# Nanobody substitutions against a ketosteroid isomerase-related protein

The target was a ketosteroid isomerase-related protein from the Terrabacteria group.

Target sequence: MTKNQEFFQKVNEAFASGDVDFLMENLAEDIQWEMVGNQKIQGKESVMEMLEPMRGVTLKDYVTNNIITHGNVAVIEGKMTVPDDGKDKTYAFCDIYKLHKFKNGKIKELTAFLIEVDEA

Starting nanobody, numbered sequentially: EVQLVESGGGLVQAGGSLRLFCAASGFTFDDYLMAWLRQAPGKRREWVAYIVSDGRTKYADSVRDRFTISRDNAKNTVSLQMNSLKPEDTAIYFCAAKSIYSALITGSGFEFDHWGQGTQVTVSS

Folding the sequences together gives this model.
Amino acid sequence: MTKNQEFFQKVNEAFASGDVDFLMENLAEDIQWEMVGNQKIQGKESVMEMLEPMRGVTLKDYVTNNIITHGNVAVIEGKMTVPDDGKDKTYAFCDIYKLHKFKNGKIKELTAFLIEVDEA
Amino acid sequence: EVQLVESGGGLVQAGGSLRLFCAASGFTFDDYLMAWLRQAPGKRREWVAYIVSDGRTKYADSVRDRFTISRDNAKNTVSLQMNSLKPEDTAIYFCAAKSIYSALITGSGFEFDHWGQGTQVTVSS
């Protein structure tokens, strides 16, 4: 497993466990985070505001199917199920990460594609 | 039916105190960050304080050390103790709730899922 594969495994684990500190430590100051079809967030402070509600929250149904790395780019694909006012909703996600440099890089761009799916 | 109902607003002299309350129903309270926001006349709505389900808090700089947010997960309530009030604190105060999962879905730091109707706080000089 490459260094970048190991890094993105840790990124997955941080999302699944609400490890906001790990995520924030590994963002570039000028990060751009786009939720395609929704919001585009610019800058580390704005991302921290977005992430803070999930601090310490463990996602029980967060499944990663693939982590694909090439150079400074990674794609993480999987599914998650989250509570929504007494009803669960399931999303398939495909997130594209770009590091600011290949080796020991910080996340400079994240483009997230989410599609609600009928997992019932 | 989701509801957030604020109370405790009113008229108070500068230097005084008020405690706002928000009663929540119709959603799983522990799955939400709770917040107070305010809107003064002619100004945009601004964030005041928030409290995460595990009790961690954050405050806007303008109210730090004067306001205290707290929540009671057993009673589904959130409150805002406001001390040393200034005329600049005059605003409509809103209770709001944001799902702790919304970061993964919408990506907005200030897109709250549920809002109360607001309660007026007026601080006279």
């Amino acid at each position: 497993m490459t260094k970048n594969q190991e890094f993105f495994q840790k990124v997955n684990e941080a999302f699944a466990s609400g490890d906001v500190d790990f995520l924030m430590e590994n963002l570039a100051e000028d990060i751009q985070w786009e939720m395609v079809g929704n919001q585009k967030i610019q800058g580390k402070e704005s991302v921290m505001e977005m992430l803070e509600p999930m601090r310490g929250v463990t996602l029980k149904d967060y499944v990663t199917n693939n982590i694909i790395t090439h150079g400074n780019v990674a794609v993480i694909e999987g599914k998650m199920t989250v509570p929504d006012d007494g009803k669960d909703k399931t999303y398939a996600f495909c997130d594209i990460y770009k590091l600011h440099k290949f080796k020991n890089g910080k996340i400079k761009e994240l483009t997230a594609f989410l599609i609600e799916v009928d997992e019932a | 039916e989701v509801q957030l109902v604020e109370s405790g607003g009113g008229l108070v002299q500068a230097g005084g105190s008020l405690r706002l309350f928000c009663a929540a129903s119709g959603f799983t309270f522990d799955d939400y960050l709770m917040a107070w926001l305010r809107q003064a006349p002619g100004k945009r709505r601004e964030w005041v304080a928030y409290i995460v389900s595990d009790g961690r808090t954050k405050y806007a700089d303008s109210v730090r050390d004067r306001f205290t947010i707290s929540r009671d997960n057993a009673k589904n309530t959130v409150s805002l103790q406001m001390n040393s009030l200034k005329p600049e604190d005059t605003a409509i105060y809103f209770c709001a709730a944001k799902s702790i999962y919304s970061a993964l879905i919408t990506g907005s730091g200030f897109e709250f899922d549920h809002w109360g109707q607001g309660t007026q706080v007026t601080v006279s000089s």

All structures and changes in binding were computational predictions, and none was checked by measurement.

## 1. D31K, T106V and G109R

These substitutions were predicted to be severely damaging relative to the starting nanobody, which remained the reference. The original residues had only grazed the target: D31 at P83, T106 around N38, and G109 at E49 and M50. The variant could not be placed reliably, so the cause was unclear, although added positive charge or bulk may have interfered.

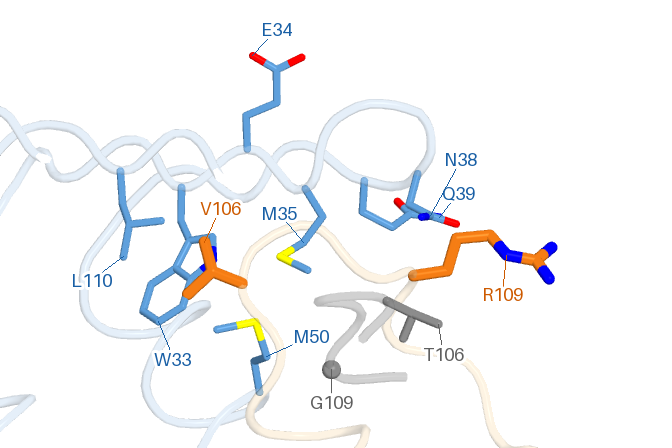
T106V and G109R overlaid on the earlier pose near target M35, N38, Q39 and M50, with old side chains gray, new ones orange and target residues blue. Each close-up shows one of several predicted models, with close polar atoms joined by dashes; some don't hold up in repeat predictions, and the text doesn't count them.

## 2. F27Y, A103L and I105V

Predicted affinity was about the same, and the reference stayed. In CDR3, L103 exchanged alanine's contacts with target M50 and L51 for M54, while V105 kept target Y91 and added L114. Position 27 made no steady contact either way. Elsewhere, a new backbone hydrogen bond may have offset lost packing.

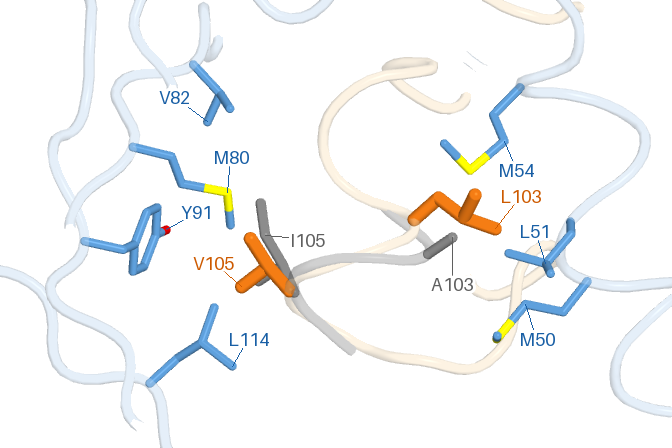
I105V and A103L near target M50, L51, M54, Y91 and L114.

## 3. T106I and F110L

The pair was predicted to be tolerated, but was not carried forward. I106 packed against target N38, which threonine had only brushed, while the smaller L110 lost phenylalanine's contact with target E49. The gain and loss may have cancelled.

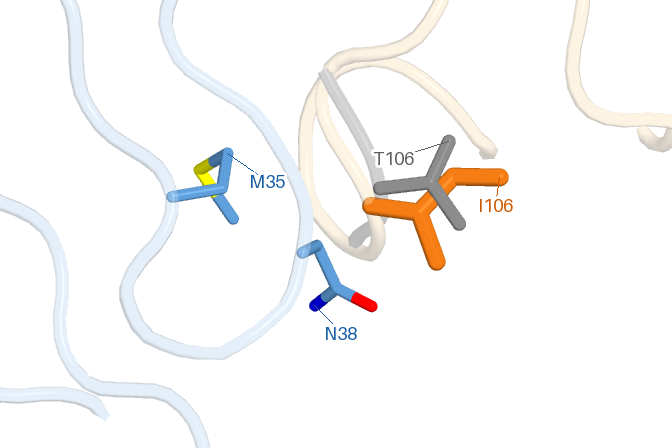
T106I beside target M35 and N38.

## 4. A103I

A103I was predicted to be advantageous and became the reference. Alanine had touched target M50 and L51, whereas isoleucine lay against M50 and P53. Binder L104 gained target W33, and other contacts around target E52 and P53 rearranged. A β-branched hydrophobe probably fitted this helix well. Leucine had brought no net gain in trial 2, though it was not tested alone.

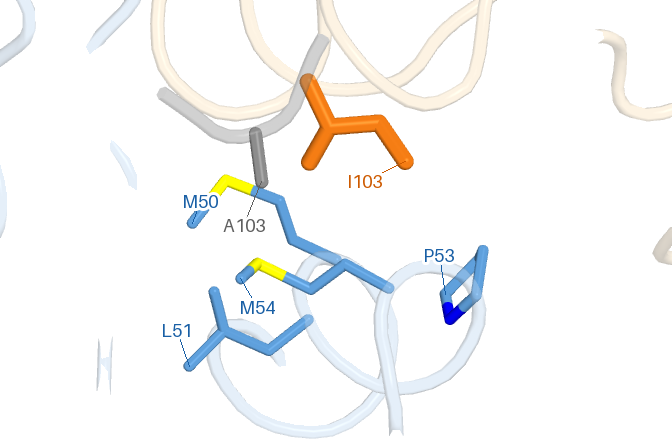
A103I beside target M50, L51, P53 and M54.

## 5. K58G and G109P

Predicted affinity held level, so neither substitution was kept. P109 laid its ring against target M50 and P53, where glycine had made no steady contact, but binder S108 lost M50, suggesting an exchange of packing. G58 gave up only a faint contact with target E49.

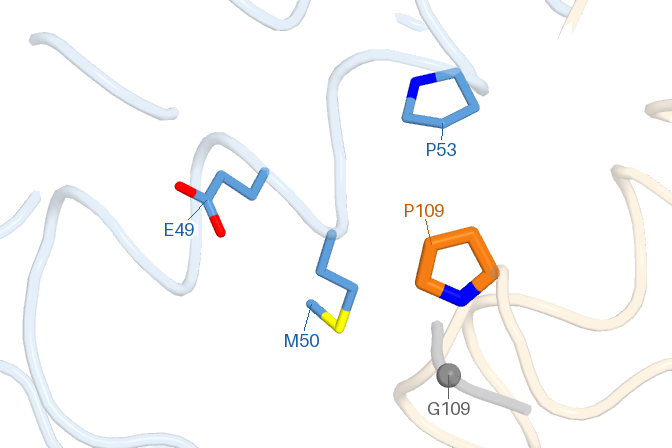
G109P near target E49, M50 and P53, with the old binder overlaid on the new pose.

## 6. S99N and G107L

Predicted affinity was higher, and both substitutions entered the reference. N99 hydrogen-bonded to the backbone of target P83, which serine had scarcely reached. Where glycine had skimmed the surface, L107 packed against target W33, E34, M35, Q39, I41 and M50 and made a backbone hydrogen bond to Q39. Filling this largely hydrophobic patch plausibly helped, though the trial did not separate the two effects.

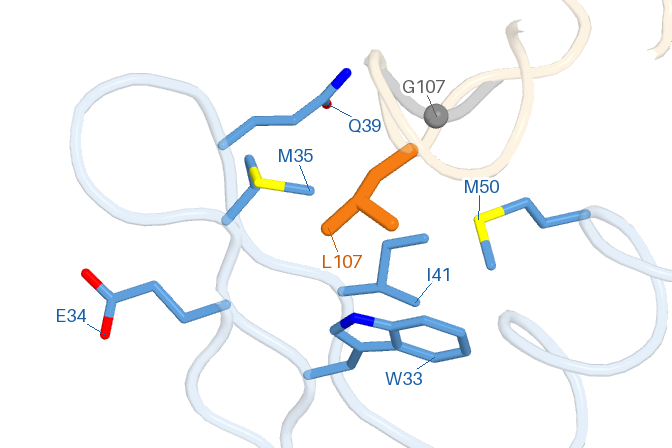
G107L among target W33, E34, M35, Q39, I41 and M50.

## 7. Y32R, V52A and L104I

This set was predicted to be highly damaging and was dropped. R32 replaced tyrosine's hydrogen bond and packing at target D85 with a salt bridge, and A52 lost target P53. I104 kept target M54 but left F15 and W33 for L59 and M80. Backbone hydrogen bonds to target Q39 also disappeared. Losing the aromatic packing was a plausible cause, but any of the three could have contributed.

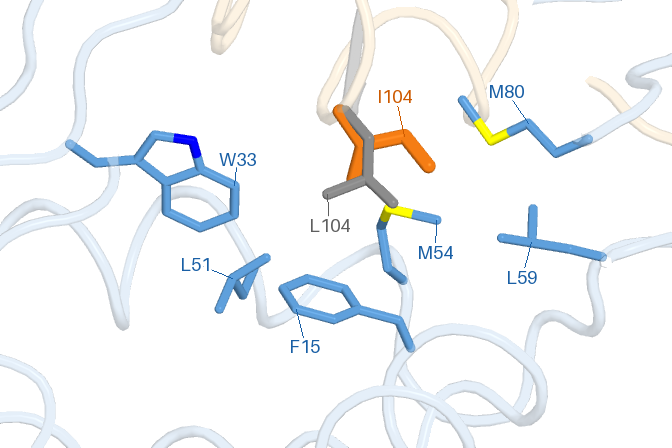
L104I among target F15, W33, M54, L59 and M80.

## 8. D31G and Y101H

The variant had lower predicted affinity and was set aside. H101 retained target V57 and P83 but lost V82, while G31 gave up a marginal contact with P83. The smaller, more polar histidine may have covered this nonpolar patch less well than tyrosine.

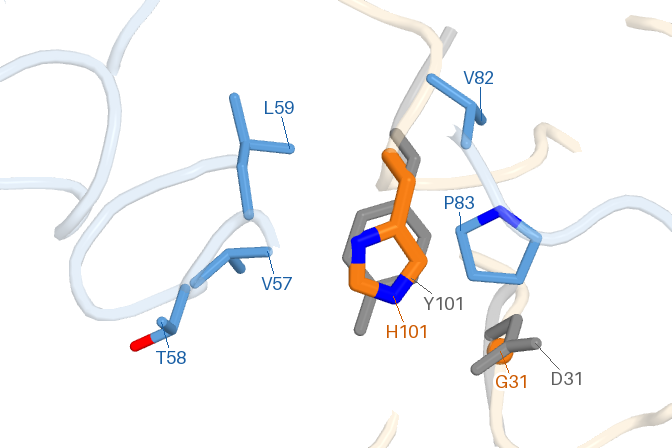
Y101H and D31G near target V57, V82 and P83.

## 9. K58G and L107G

Together these were predicted to be damaging, and the reference stood. G107 retained only glancing contacts where leucine had packed broadly around target M35, I41 and M50. Since K58G removed little contact and had been tolerated alongside G109P, losing leucine was the likelier cause.

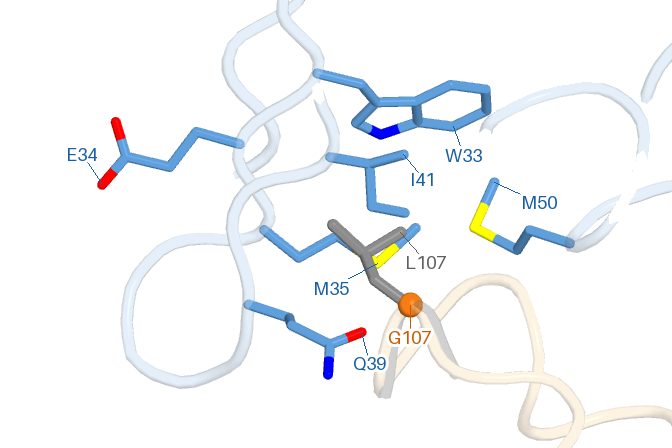
L107G near target W33, M35, Q39, I41 and M50.

## 10. T106L and S108H

Predicted affinity was far lower, so the pair was discarded. L106 lost the backbone hydrogen bond to target Q39, and H108, like serine, hardly met the target. Binder L107 also lost its packing on Q39. Bulkier neighbours may have shifted this stretch of CDR3.

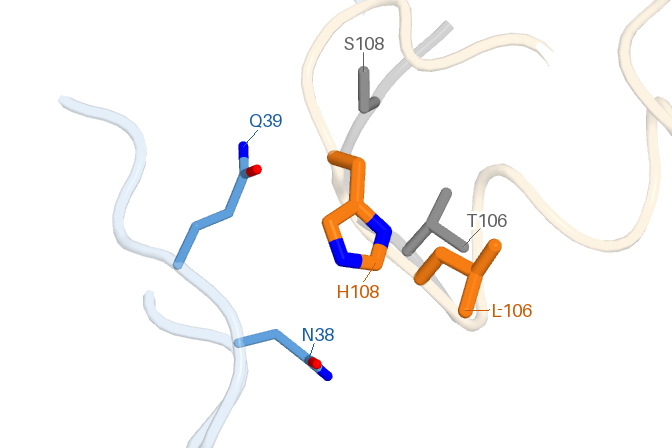
T106L and S108H beside target N38 and Q39.

## 11. Y50F and E111Y

These substitutions were predicted to be strongly damaging and were not retained. F50 packed against target P53 as tyrosine had, and Y111 lost only a slight contact with target Q39. Elsewhere, binder R56 lost its hydrogen bond to P53 and binder I103 left target M50. The contacts did not readily explain so large a drop.

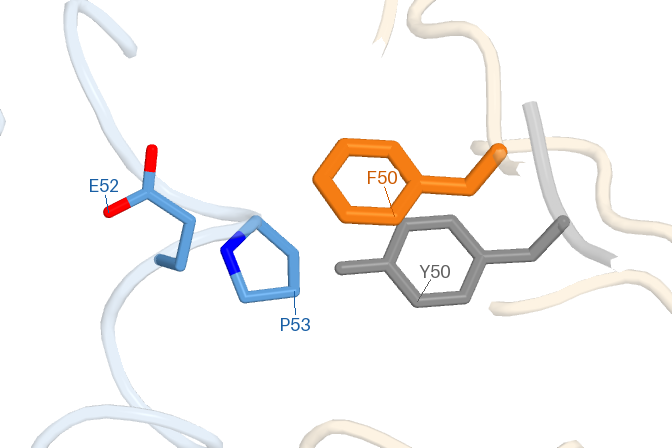
Y50F beside target E52 and P53.

## 12. L104S and H114N

Predicted affinity was much lower, leaving the reference unchanged. L104 had nestled against target F15, W33 and M54, and binder H114 had hydrogen-bonded to target D85. No reliable pose emerged for the variant. A small polar serine would be expected to suit that hydrophobic cluster poorly, though H114N may have added to the loss.

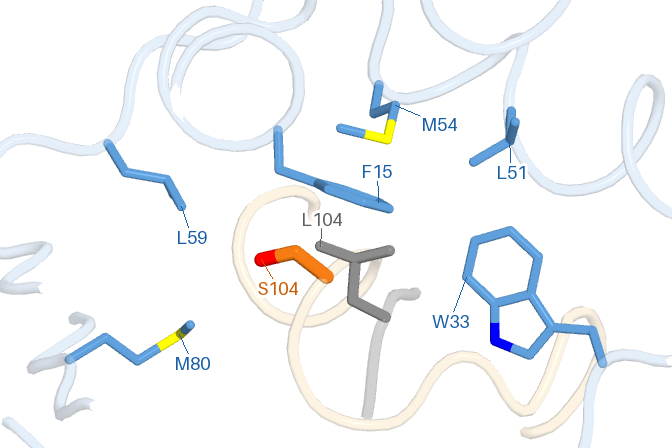
L104S near target F15, W33 and M54.

## 13. R56D

On its own, R56D was predicted to be damaging, so arginine stayed. From CDR2 it had formed a salt bridge with target E52 and hydrogen bonds to the backbone of E52, P53 and R55. Aspartate made no steady contact, probably because it was too short, could not donate those bonds and shared the charge of E52. Arginine's bonds apparently outweighed any repulsion from target R55.

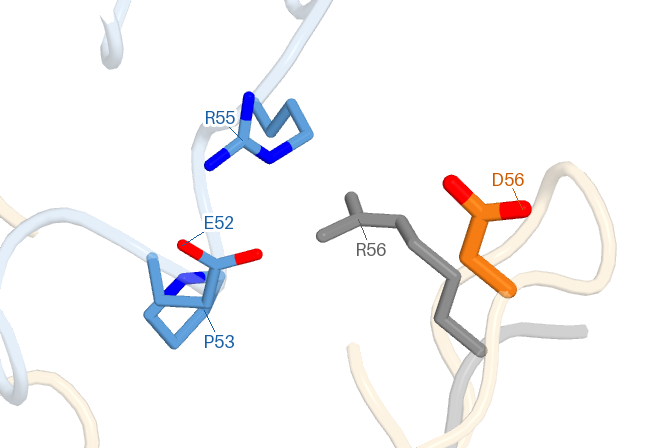
R56D beside target E52, P53 and R55.

## 14. K58G, I100V and I105V

This combination gave lower predicted affinity and was not kept. G58 lost a faint contact with target E49, V100 kept target V57, and V105 kept target Y91 and L114 but lost V82. Binder Y50 and R56 both lost contacts with target P53. K58G and I105V had appeared in tolerated variants, so I100V or the combined trimming may have been responsible.

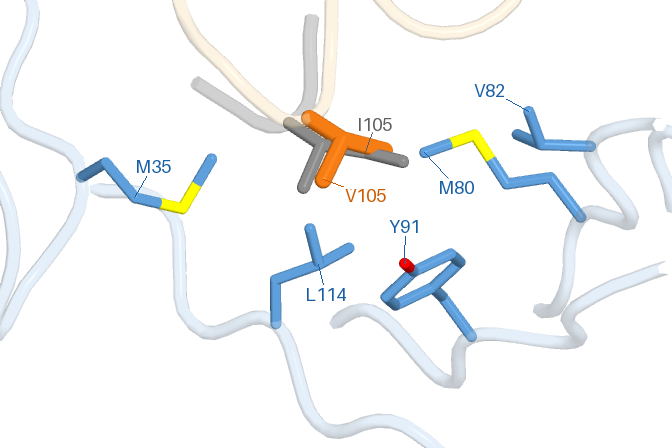
I105V near target V82, Y91 and L114.

## 15. D31W, I105T and G109P

The trio was predicted to be advantageous and became the reference. W31 spread across target P83, D84 and D85, plausibly suiting this acidic loop better than aspartate, and binder T28 replaced Y32 in hydrogen-bonding to D85. T105 kept target Y91 and L114, while binder S102 took over V82. P109 again met target M50 and P53. No substitution could be credited individually.

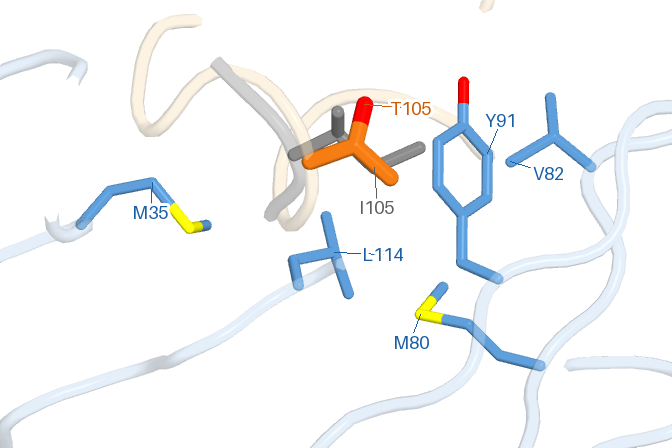
I105T near target V82, Y91 and L114.

## 16. E111H

E111H was predicted to be tolerated, with no gain, so glutamate stayed. Both side chains only brushed target Q39, suggesting that negative charge was not essential here.

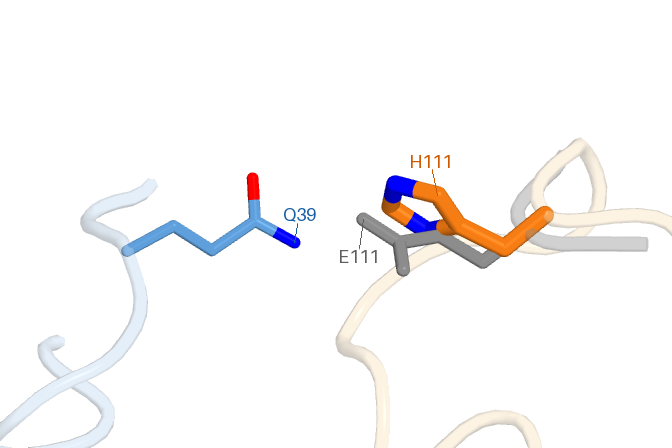
E111H beside target Q39.

## The best design and what the target favored

The trial 15 variant was the best overall, with far higher predicted affinity than the start. It carried D31W, S99N, A103I, I105T, G107L and G109P.

Final sequence: EVQLVESGGGLVQAGGSLRLFCAASGFTFDWYLMAWLRQAPGKRREWVAYIVSDGRTKYADSVRDRFTISRDNAKNTVSLQMNSLKPEDTAIYFCAAKNIYSILTTLSPFEFDHWGQGTQVTVSS

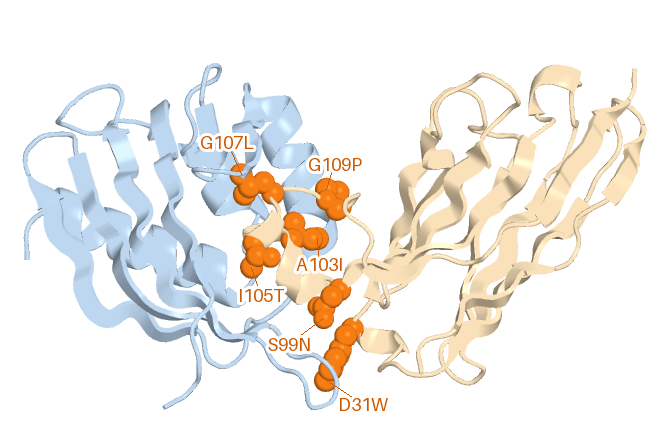
The final complex, with the target pale blue, the binder pale orange and side chains differing from the start as orange spheres.

The predictions favored hydrophobic CDR3 side chains: I103 on the target's M50–M54 stretch, L104 against target F15 and W33, L107 between target M35, I41 and M50, and Y101 over target V57 and P83. Around these, they favored a long, positive hydrogen-bond donor at binder position 56, facing target E52. Binder W31 and N99 at the target's P83 loop, along with T105 and P109, were supported only in combinations.

The predictions argued against aspartate at binder position 56 and glycine at 107. On evidence from combined substitutions, they also disfavored serine or isoleucine at 104, histidine at 101, enlarging 106 and 108 together, pairing Y50F with E111Y, and the set that placed positive charges at 31 and 109.